The starting design is a 63-residue minibinder that lays two helices against a largely helical surface of the regulatory protein RecX from Hymenobacteraceae.

Target sequence: MFQPKKKKVYTKKEALPKIAAYCAYQERTQNEVRAKLLDYGLDLEEADELVILLTQEKLLDEERYAQSFVRGKYGLKRWGRRKIQMGLKAKGLSDYCIRKGLQEIDPDVYWENLLHLLEKKNKTEGERNPMARRQKIQYFLQSKGYELDLIQDAWRELGLG

Starting binder sequence: MTVEEFKKRAIELAKLIQELIDYFKKKAKKKKGKEEAKEISEKVGEAFFKILISDLKKALADE

This is the structural model for those sequences.
């Protein structure tokens, strides 16, 4: 008999309990689910058929994934929009899903997060040259994904020059 | 039932169902028995999926 690199273990119907539990445990992207189904030994056509079925049944939902990702990153990690967008793009989400996820951001909370990070970084930044100090702090905030114009507004709001 | 309770039950039931599927497939040694085990395993997988979707819809409606 043949000896393939990946042994088929389950049929589509046999895989349903396992992949459904995988999706139920936490939000998943279509790419994650497809990869898991290939690990079960399904081929690409079979995996795509199950991705469609799981999506139709709302067990797999990339809009919901994006919303959860955004809430976690901007709420807990205080990421800016640009870093959140890059993270969701890297996970293979569409521009539509990314836009829907970013709508979860409360602009007032986002602004407060930016002010908080700026204040904290300003307290700990040891650079003594005023221009270099500002550049280092701005670089840090840009690395967190914040927009430069908002960083400049926050700088002004806190009276830092 | 909450979504969190749904998740716990779904994971536990799926594990038991997969163990049952694996048992039937391992136990079937002859060609005819393997075909029958496959039919049973597929019916069990589909039945579980239908129940899971029904429970998920109930859990989502409660939230």
């Amino acid at each position: 008999m043949f000896q393939p690199k990946k042994k088929k273990v389950y049929t589509k119907k046999e895989a349903l309990p396992k992949i459904a539990a995988y999706c139920a445990y936490q939000e998943r992207t279509q790419n994650e689910v497809r990869a898991k189904l290939l690990d079960y030994g399904l081929d690409l056509e079979e995996a795509d058929e199950l991705v469609i079925l799981l999506t139709q049944e709302k067990l797999l939902d990339e809009e919901r994934y994006a919303q959860s990702f955004v809430r976690g990153k901007y709420g807990l990690k205080r990421w800016g929009r640009r870093k959140i967008q890059m993270g969701l793009k890297a996970k293979g989400l569409s521009d539509y899903c990314i836009r829907k996820g970013l709508q979860e951001i409360d602009p007032d909370v986002y602004w407060e997060n930016l002010l908080h990070l700026l204040e904290k970084k300003n307290k700990t930044e040891g650079e003594r040259n005023p221009m270099a100090r500002r550049q280092k702090i701005q670089y840090f905030l840009q690395s967190k994904g914040y927009e430069l114009d908002l960083i400049q507004d926050a700088w002004r709001e806190l009276g830092l020059g | 039932m909450t979504v969190e309770e749904f998740k716990k039950r779904a994971i536990e039931l799926a594990k038991l169902i997969q163990e049952l599927i694996d048992y039937f497939k391992k136990k079937a040694k002859k060609k005819k028995g393997k075909e029958e085990a496959k039919e049973i395993s597929e019916k069990v997988g589909e039945a579980f999926f239908k129940i899971l979707i029904s429970d998920l819809k109930k859990a989502l409606a409660d939230e």

On binder helix 1, I11 meets target Y25, A14 and I17 cover target P17, and Q18, D22 and K25 reach toward the target loop around V9 and Y10. On binder helix 2, E42 and E46 engage target K13, while F49 rests among target L16, L53, L54 and E57. All structures and binding effects here are computed estimates that experiments would have to confirm. Each trial is compared with the baseline, the best design so far.

Trial 1 changes F to M at position 49, and predicted affinity is much lower. The phenylalanine ring lies against a leucine-rich patch of the target, whereas the methionine variant has no reliable bound arrangement. Methionine is also hydrophobic, but its thin, flexible chain probably fills this patch less well than a broad ring.

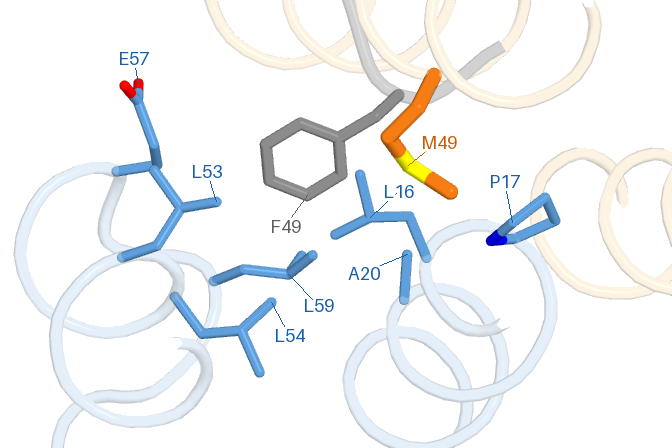
F to M at position 49, overlaid on the baseline pose near target L16, L53, L54 and E57, with the old side chain gray, the new one orange and target residues blue. In every panel, a dashed line is a polar contact in that particular model; a bond that most other predictions lack is treated as absent in the text.

In trial 2, L to A at position 16 is expected to reduce affinity sharply. Binder L16, on helix 1, makes no consistent contact with the target, yet the variant cannot be placed with confidence. Interface contacts do not explain this; the leucine may support the binder's own fold.

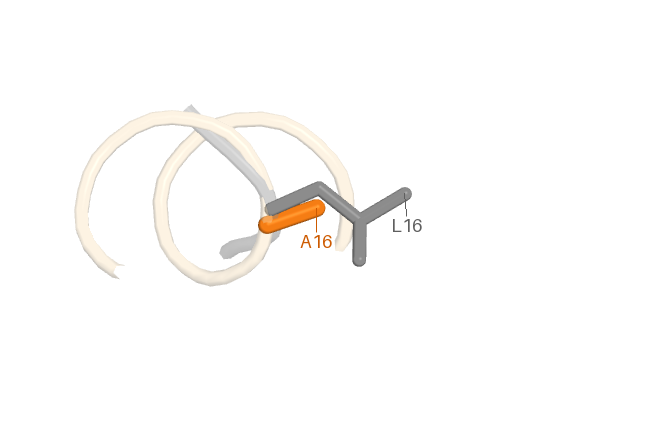
L to A at binder position 16, overlaid on the baseline pose, with no target residue close enough to draw.

Trial 3, L to I at position 52, is expected to enhance affinity greatly. On helix 2, the leucine only grazes target A20 and L59, and the isoleucine has no lasting target contact. The gains appear elsewhere: binder F6 now meets target L59, and binder F48 meets target L16 and A20. Branching closer to the backbone may help seat these rings. The mutation is carried forward.

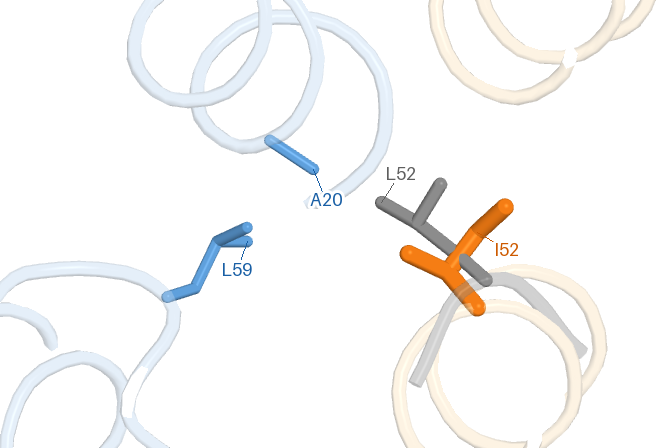
L to I at position 52, beside target A20 and L59.

With I to Q at position 11 in trial 4, predicted affinity is far lower. In the baseline, this helix 1 isoleucine rests against target A24 and Y25; with glutamine, no dependable complex emerges. A polar amide is probably a poor partner for the methyl group and aromatic ring offered here.

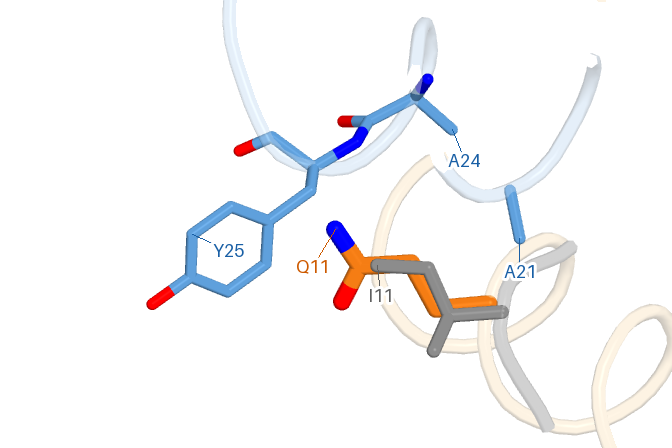
I to Q at position 11, overlaid on the baseline pose near target A21, A24 and Y25.

Trial 5 changes A to I at position 14, and predicted affinity is much lower. The small alanine on helix 1 sits against target P17, and the isoleucine variant has no convincing placement. The likely problem is space, since a branched side chain can hold apart helices that otherwise approach closely.

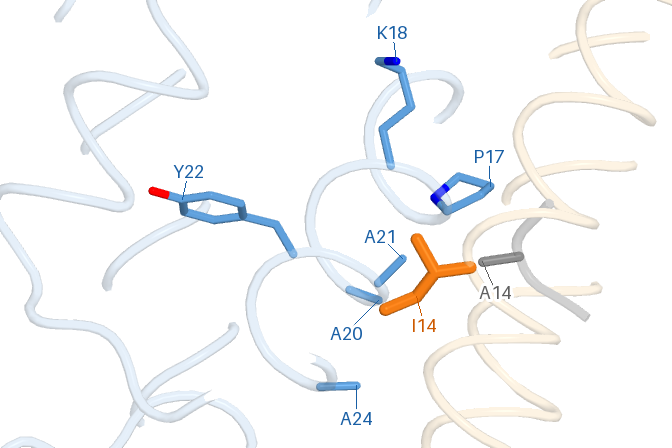
A to I at position 14, overlaid on the baseline pose near target P17, K18 and A21.

E to R at position 42, in trial 6, is expected to reduce affinity greatly. The glutamate hydrogen-bonds to target T11 and lies along target K13. With arginine, the binding mode becomes uncertain. Losing a hydrogen-bond acceptor may be the main cost, and placing a positive charge beside a lysine could add to it.

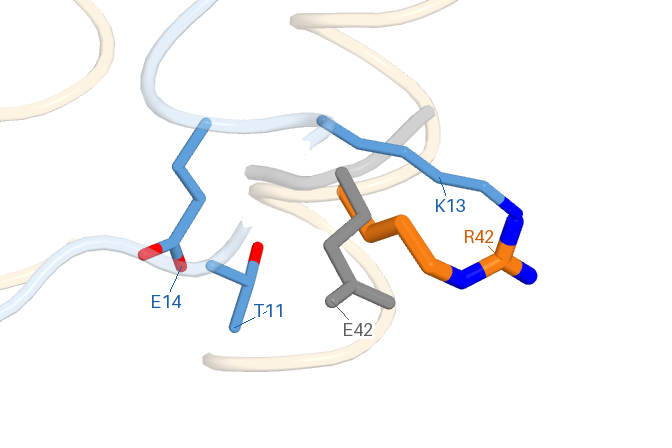
E to R at position 42, overlaid on the baseline pose near target T11, K13 and E14.

Trial 7 changes K to R at position 25, and predicted affinity is higher. Both side chains hydrogen-bond to the backbone of target V9 and lie against target E14, forming a salt bridge with it. Farther along helix 1, binder I11 gains contact with target A21. Arginine's broad, charged tip may serve the backbone and the carboxylate together more easily than lysine's amine. R25 joins I52 in the baseline.

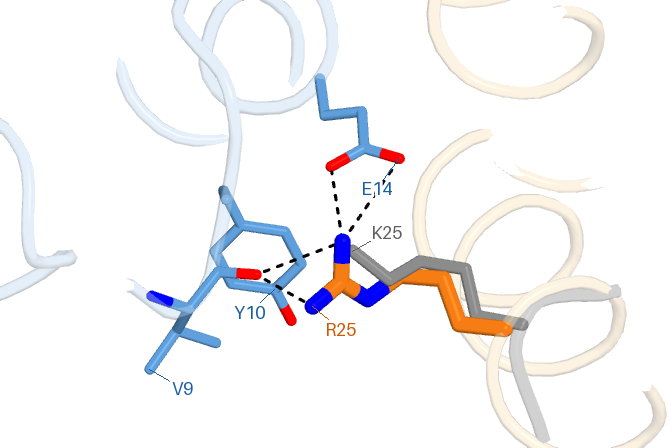
K to R at position 25, beside target V9, Y10 and E14.

In trial 8, D to N at position 22 gives much lower predicted affinity. Asparagine keeps the hydrogen bond to target Y10, so the local contact does not explain the drop. On helix 2, binder S41 and E42 gain contacts with target E14, but binder K38 leaves target T11 and binder K57 loses its salt bridge to target E57. The interface may be shifting as a whole.

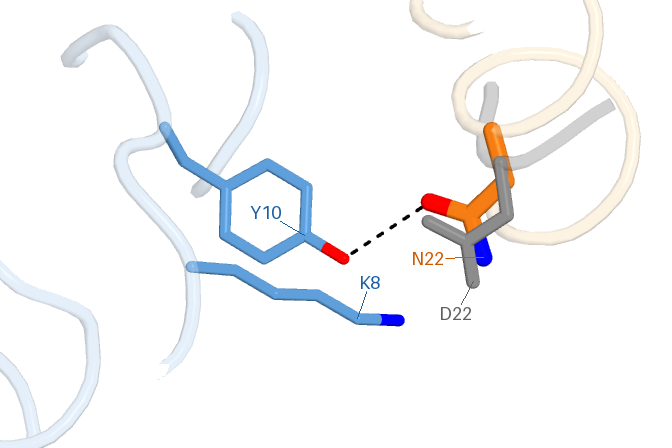
D to N at position 22, beside target K8 and Y10.

Trial 9, I to M at position 53, is expected to reduce affinity substantially. The isoleucine on helix 2 leans against target E57, while the methionine variant gives no trustworthy complex. A compact, branched side chain may hold this part of the interface more steadily than a flexible one.

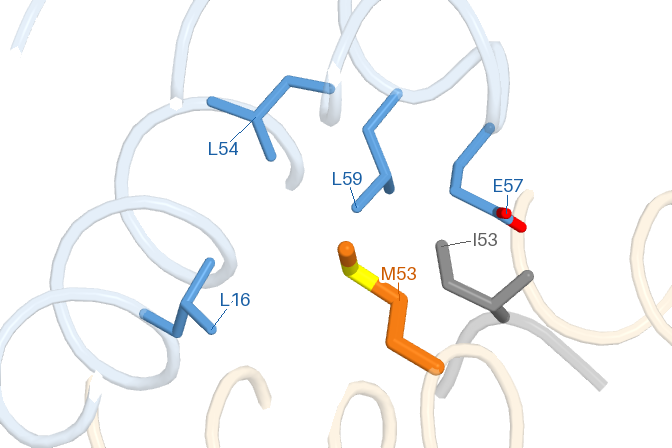
I to M at position 53, with target L16, L54, E57 and L59.

Trial 10 changes L to Y at position 56, and predicted affinity is lower. Tyrosine retains the leucine's contact with target L59, touches target K58, and hydrogen-bonds to that residue's backbone and to target R64. Binder F49 and I53 also gain contacts. However, binder F48 loses target L16 and A20, and binder I21 loses target P17. New bonds near the end of helix 2 apparently fail to repay lost packing at the center.

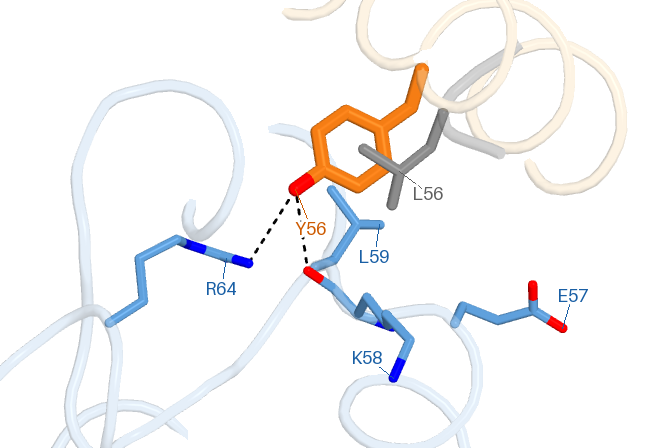
L to Y at position 56, beside target K58, L59 and R64.

For D to W at position 22, in trial 11, predicted affinity is far lower. The aspartate hydrogen-bonds to target Y10, and the tryptophan variant cannot be positioned reliably. A bulky indole may be hard to accommodate beside this target loop.

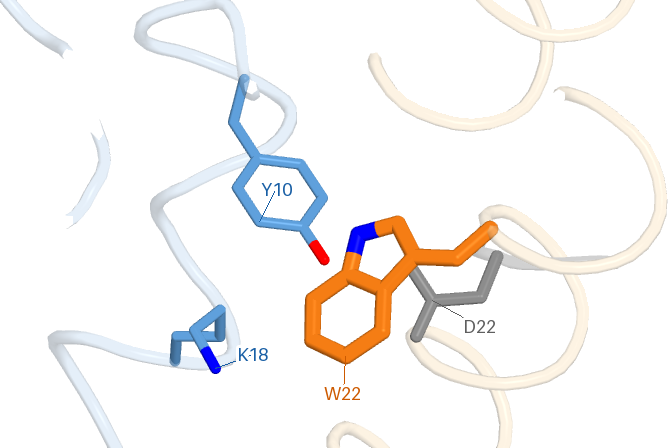
D to W at position 22, overlaid on the baseline pose near target Y10 and K18.

In trial 12, F to L at position 6 is expected to reduce affinity sharply. From the start of helix 1, the phenylalanine reaches target L59; with leucine, the bound arrangement is unresolved. Both residues are nonpolar, which suggests that the ring's reach or flat shape matters.

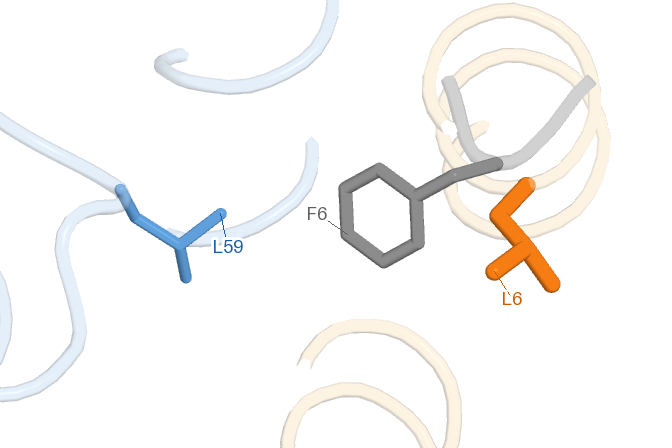
F to L at position 6, with target L59.

Trial 13 changes I to F at position 11, giving much lower predicted affinity. Isoleucine touches target A21, A24 and Y25, but phenylalanine keeps only Y25. Although binder S41 gains a hydrogen bond to target E14, binder A14 and I21 lose target P17, and I21 also loses target E14. The larger ring may pry helix 1 away. Together with the glutamine result, this suggests that both size and hydrophobicity count here.

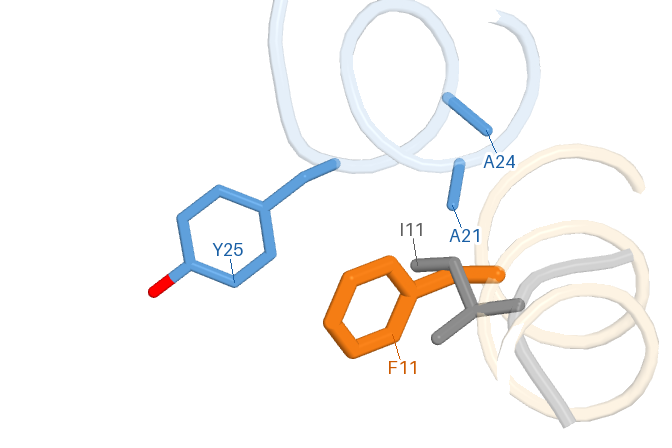
I to F at position 11, beside target A21, A24 and Y25.

R to D at position 25, the mutation in trial 14, is expected to reduce affinity greatly. Arginine links the backbone of target V9 with the side chain of target E14, and the aspartate variant finds no settled placement. Aspartate is short, cannot donate that hydrogen bond and would probably repel the glutamate.

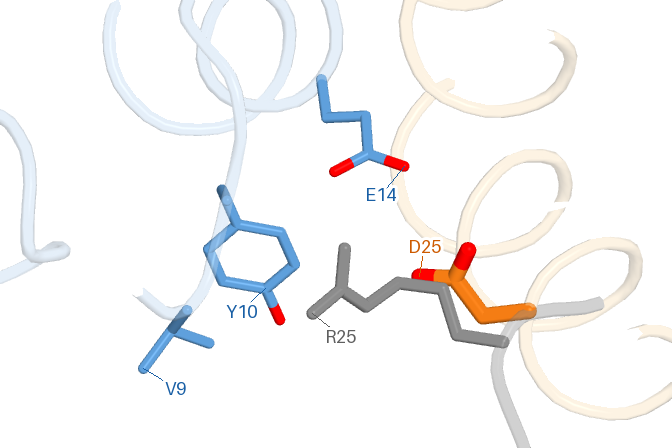
R to D at position 25, overlaid on the baseline pose near target V9, Y10 and E14.

Trial 15 changes E to F at position 42, and predicted affinity is far lower. The glutamate contacts target T11 and K13, whereas the variant's placement is too uncertain to assign contacts. Phenylalanine adds no positive charge, so its shared weakness with arginine may be an inability to accept the hydrogen bond from target T11.

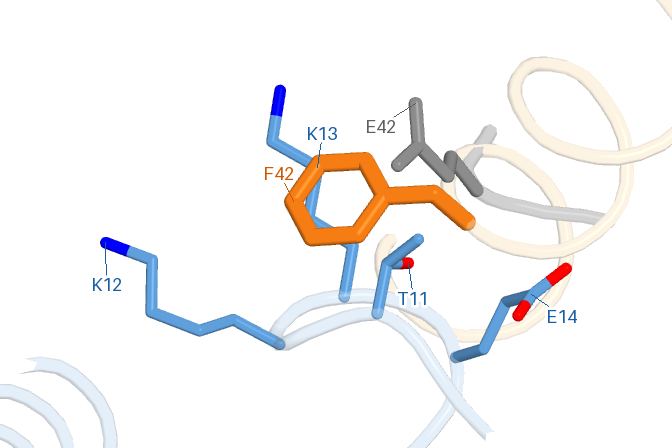
E to F at position 42, overlaid on the baseline pose near target T11, K12, K13 and E14.

In trial 16, Q to D at position 18 is expected to enhance affinity. Glutamine hydrogen-bonds to target Y10 and touches target K18. Aspartate keeps both interactions, settles against that tyrosine and adds salt bridges to target K8 and K18. Helix 1 also adjusts: binder F6, A10 and A14 gain target A24, A21 and K18, respectively, while binder K7 and I11 give up their contacts with the target alanines. Matching the lysines' positive charge is the likely benefit. D18 enters the baseline.

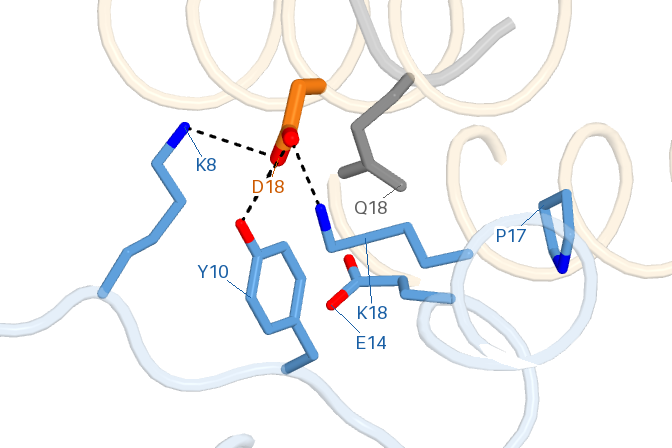
Q to D at position 18, beside target K8, Y10 and K18.

With D to T at position 22 in trial 17, predicted affinity is essentially unchanged, and the baseline keeps D22. The aspartate now forms a salt bridge with target K8, which threonine replaces with a hydrogen bond. A small polar group seems sufficient when binder D18 also engages that lysine. Asparagine was tested without D18, so the two neutral replacements are not directly comparable.

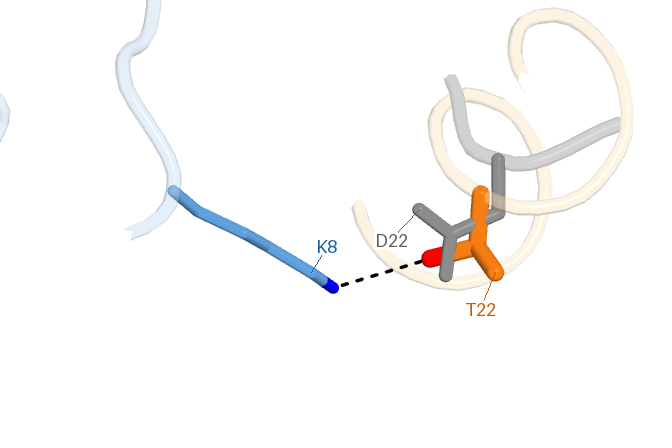
D to T at position 22, beside target K8.

Trial 18 changes D to L at position 18, and predicted affinity is much lower. Aspartate ties together target K8, Y10 and K18, while leucine yields no well-defined complex. Despite its similar branching, leucine can form neither salt bridges nor side-chain hydrogen bonds, which probably leaves these polar groups poorly matched.

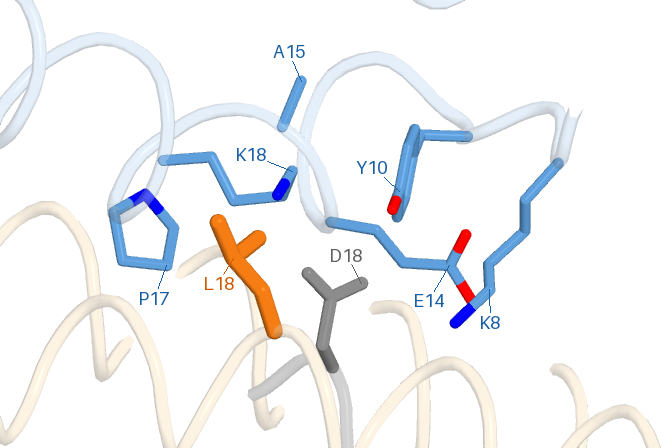
D to L at position 18, overlaid on the baseline pose near target K8, Y10 and K18.

The best design overall is the trial 16 variant, which combines L to I at position 52, K to R at position 25 and Q to D at position 18. Its predicted affinity is much higher than the starting design's, and its interface is modelled with confidence.

Final binder sequence: MTVEEFKKRAIELAKLIDELIDYFRKKAKKKKGKEEAKEISEKVGEAFFKIIISDLKKALADE

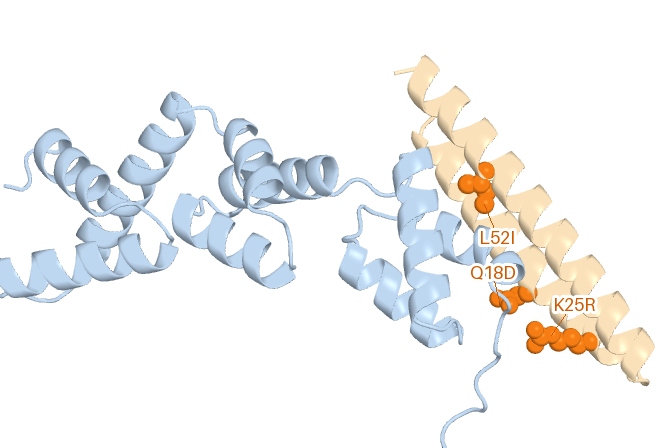
The whole final complex, with the target pale blue, the binder pale orange and side chains that differ from the start as orange spheres.

For this target, the predictions favor a closely fitted nonpolar center. On binder helix 1, that means an aromatic ring at position 6, a medium-sized hydrophobic residue at 11 against target Y25, and a small residue at 14. On helix 2, it means phenylalanine at 49 against the target's leucine patch, isoleucines at 52 and 53, and leucine at 56. In the final complex, binder I52 touches target P17 and A20, while binder I53 and L56 meet target L59. Binder L16 is worth keeping even without a steady target contact.

Around that center, the predictions favor complementary polar groups: aspartate at binder position 18 for target K8, Y10 and K18; arginine at 25 for target V9 and E14; and glutamate at 42 for target T11 and K13. With D18 present, binder position 22 accepts aspartate or threonine. They argue against extra bulk at binder positions 11, 14, 22 and 56, amides at 11 and 22 in the settings tested, methionine at 49 or 53, reversed charges at 25 or 42, and nonpolar side chains at 18 or 42.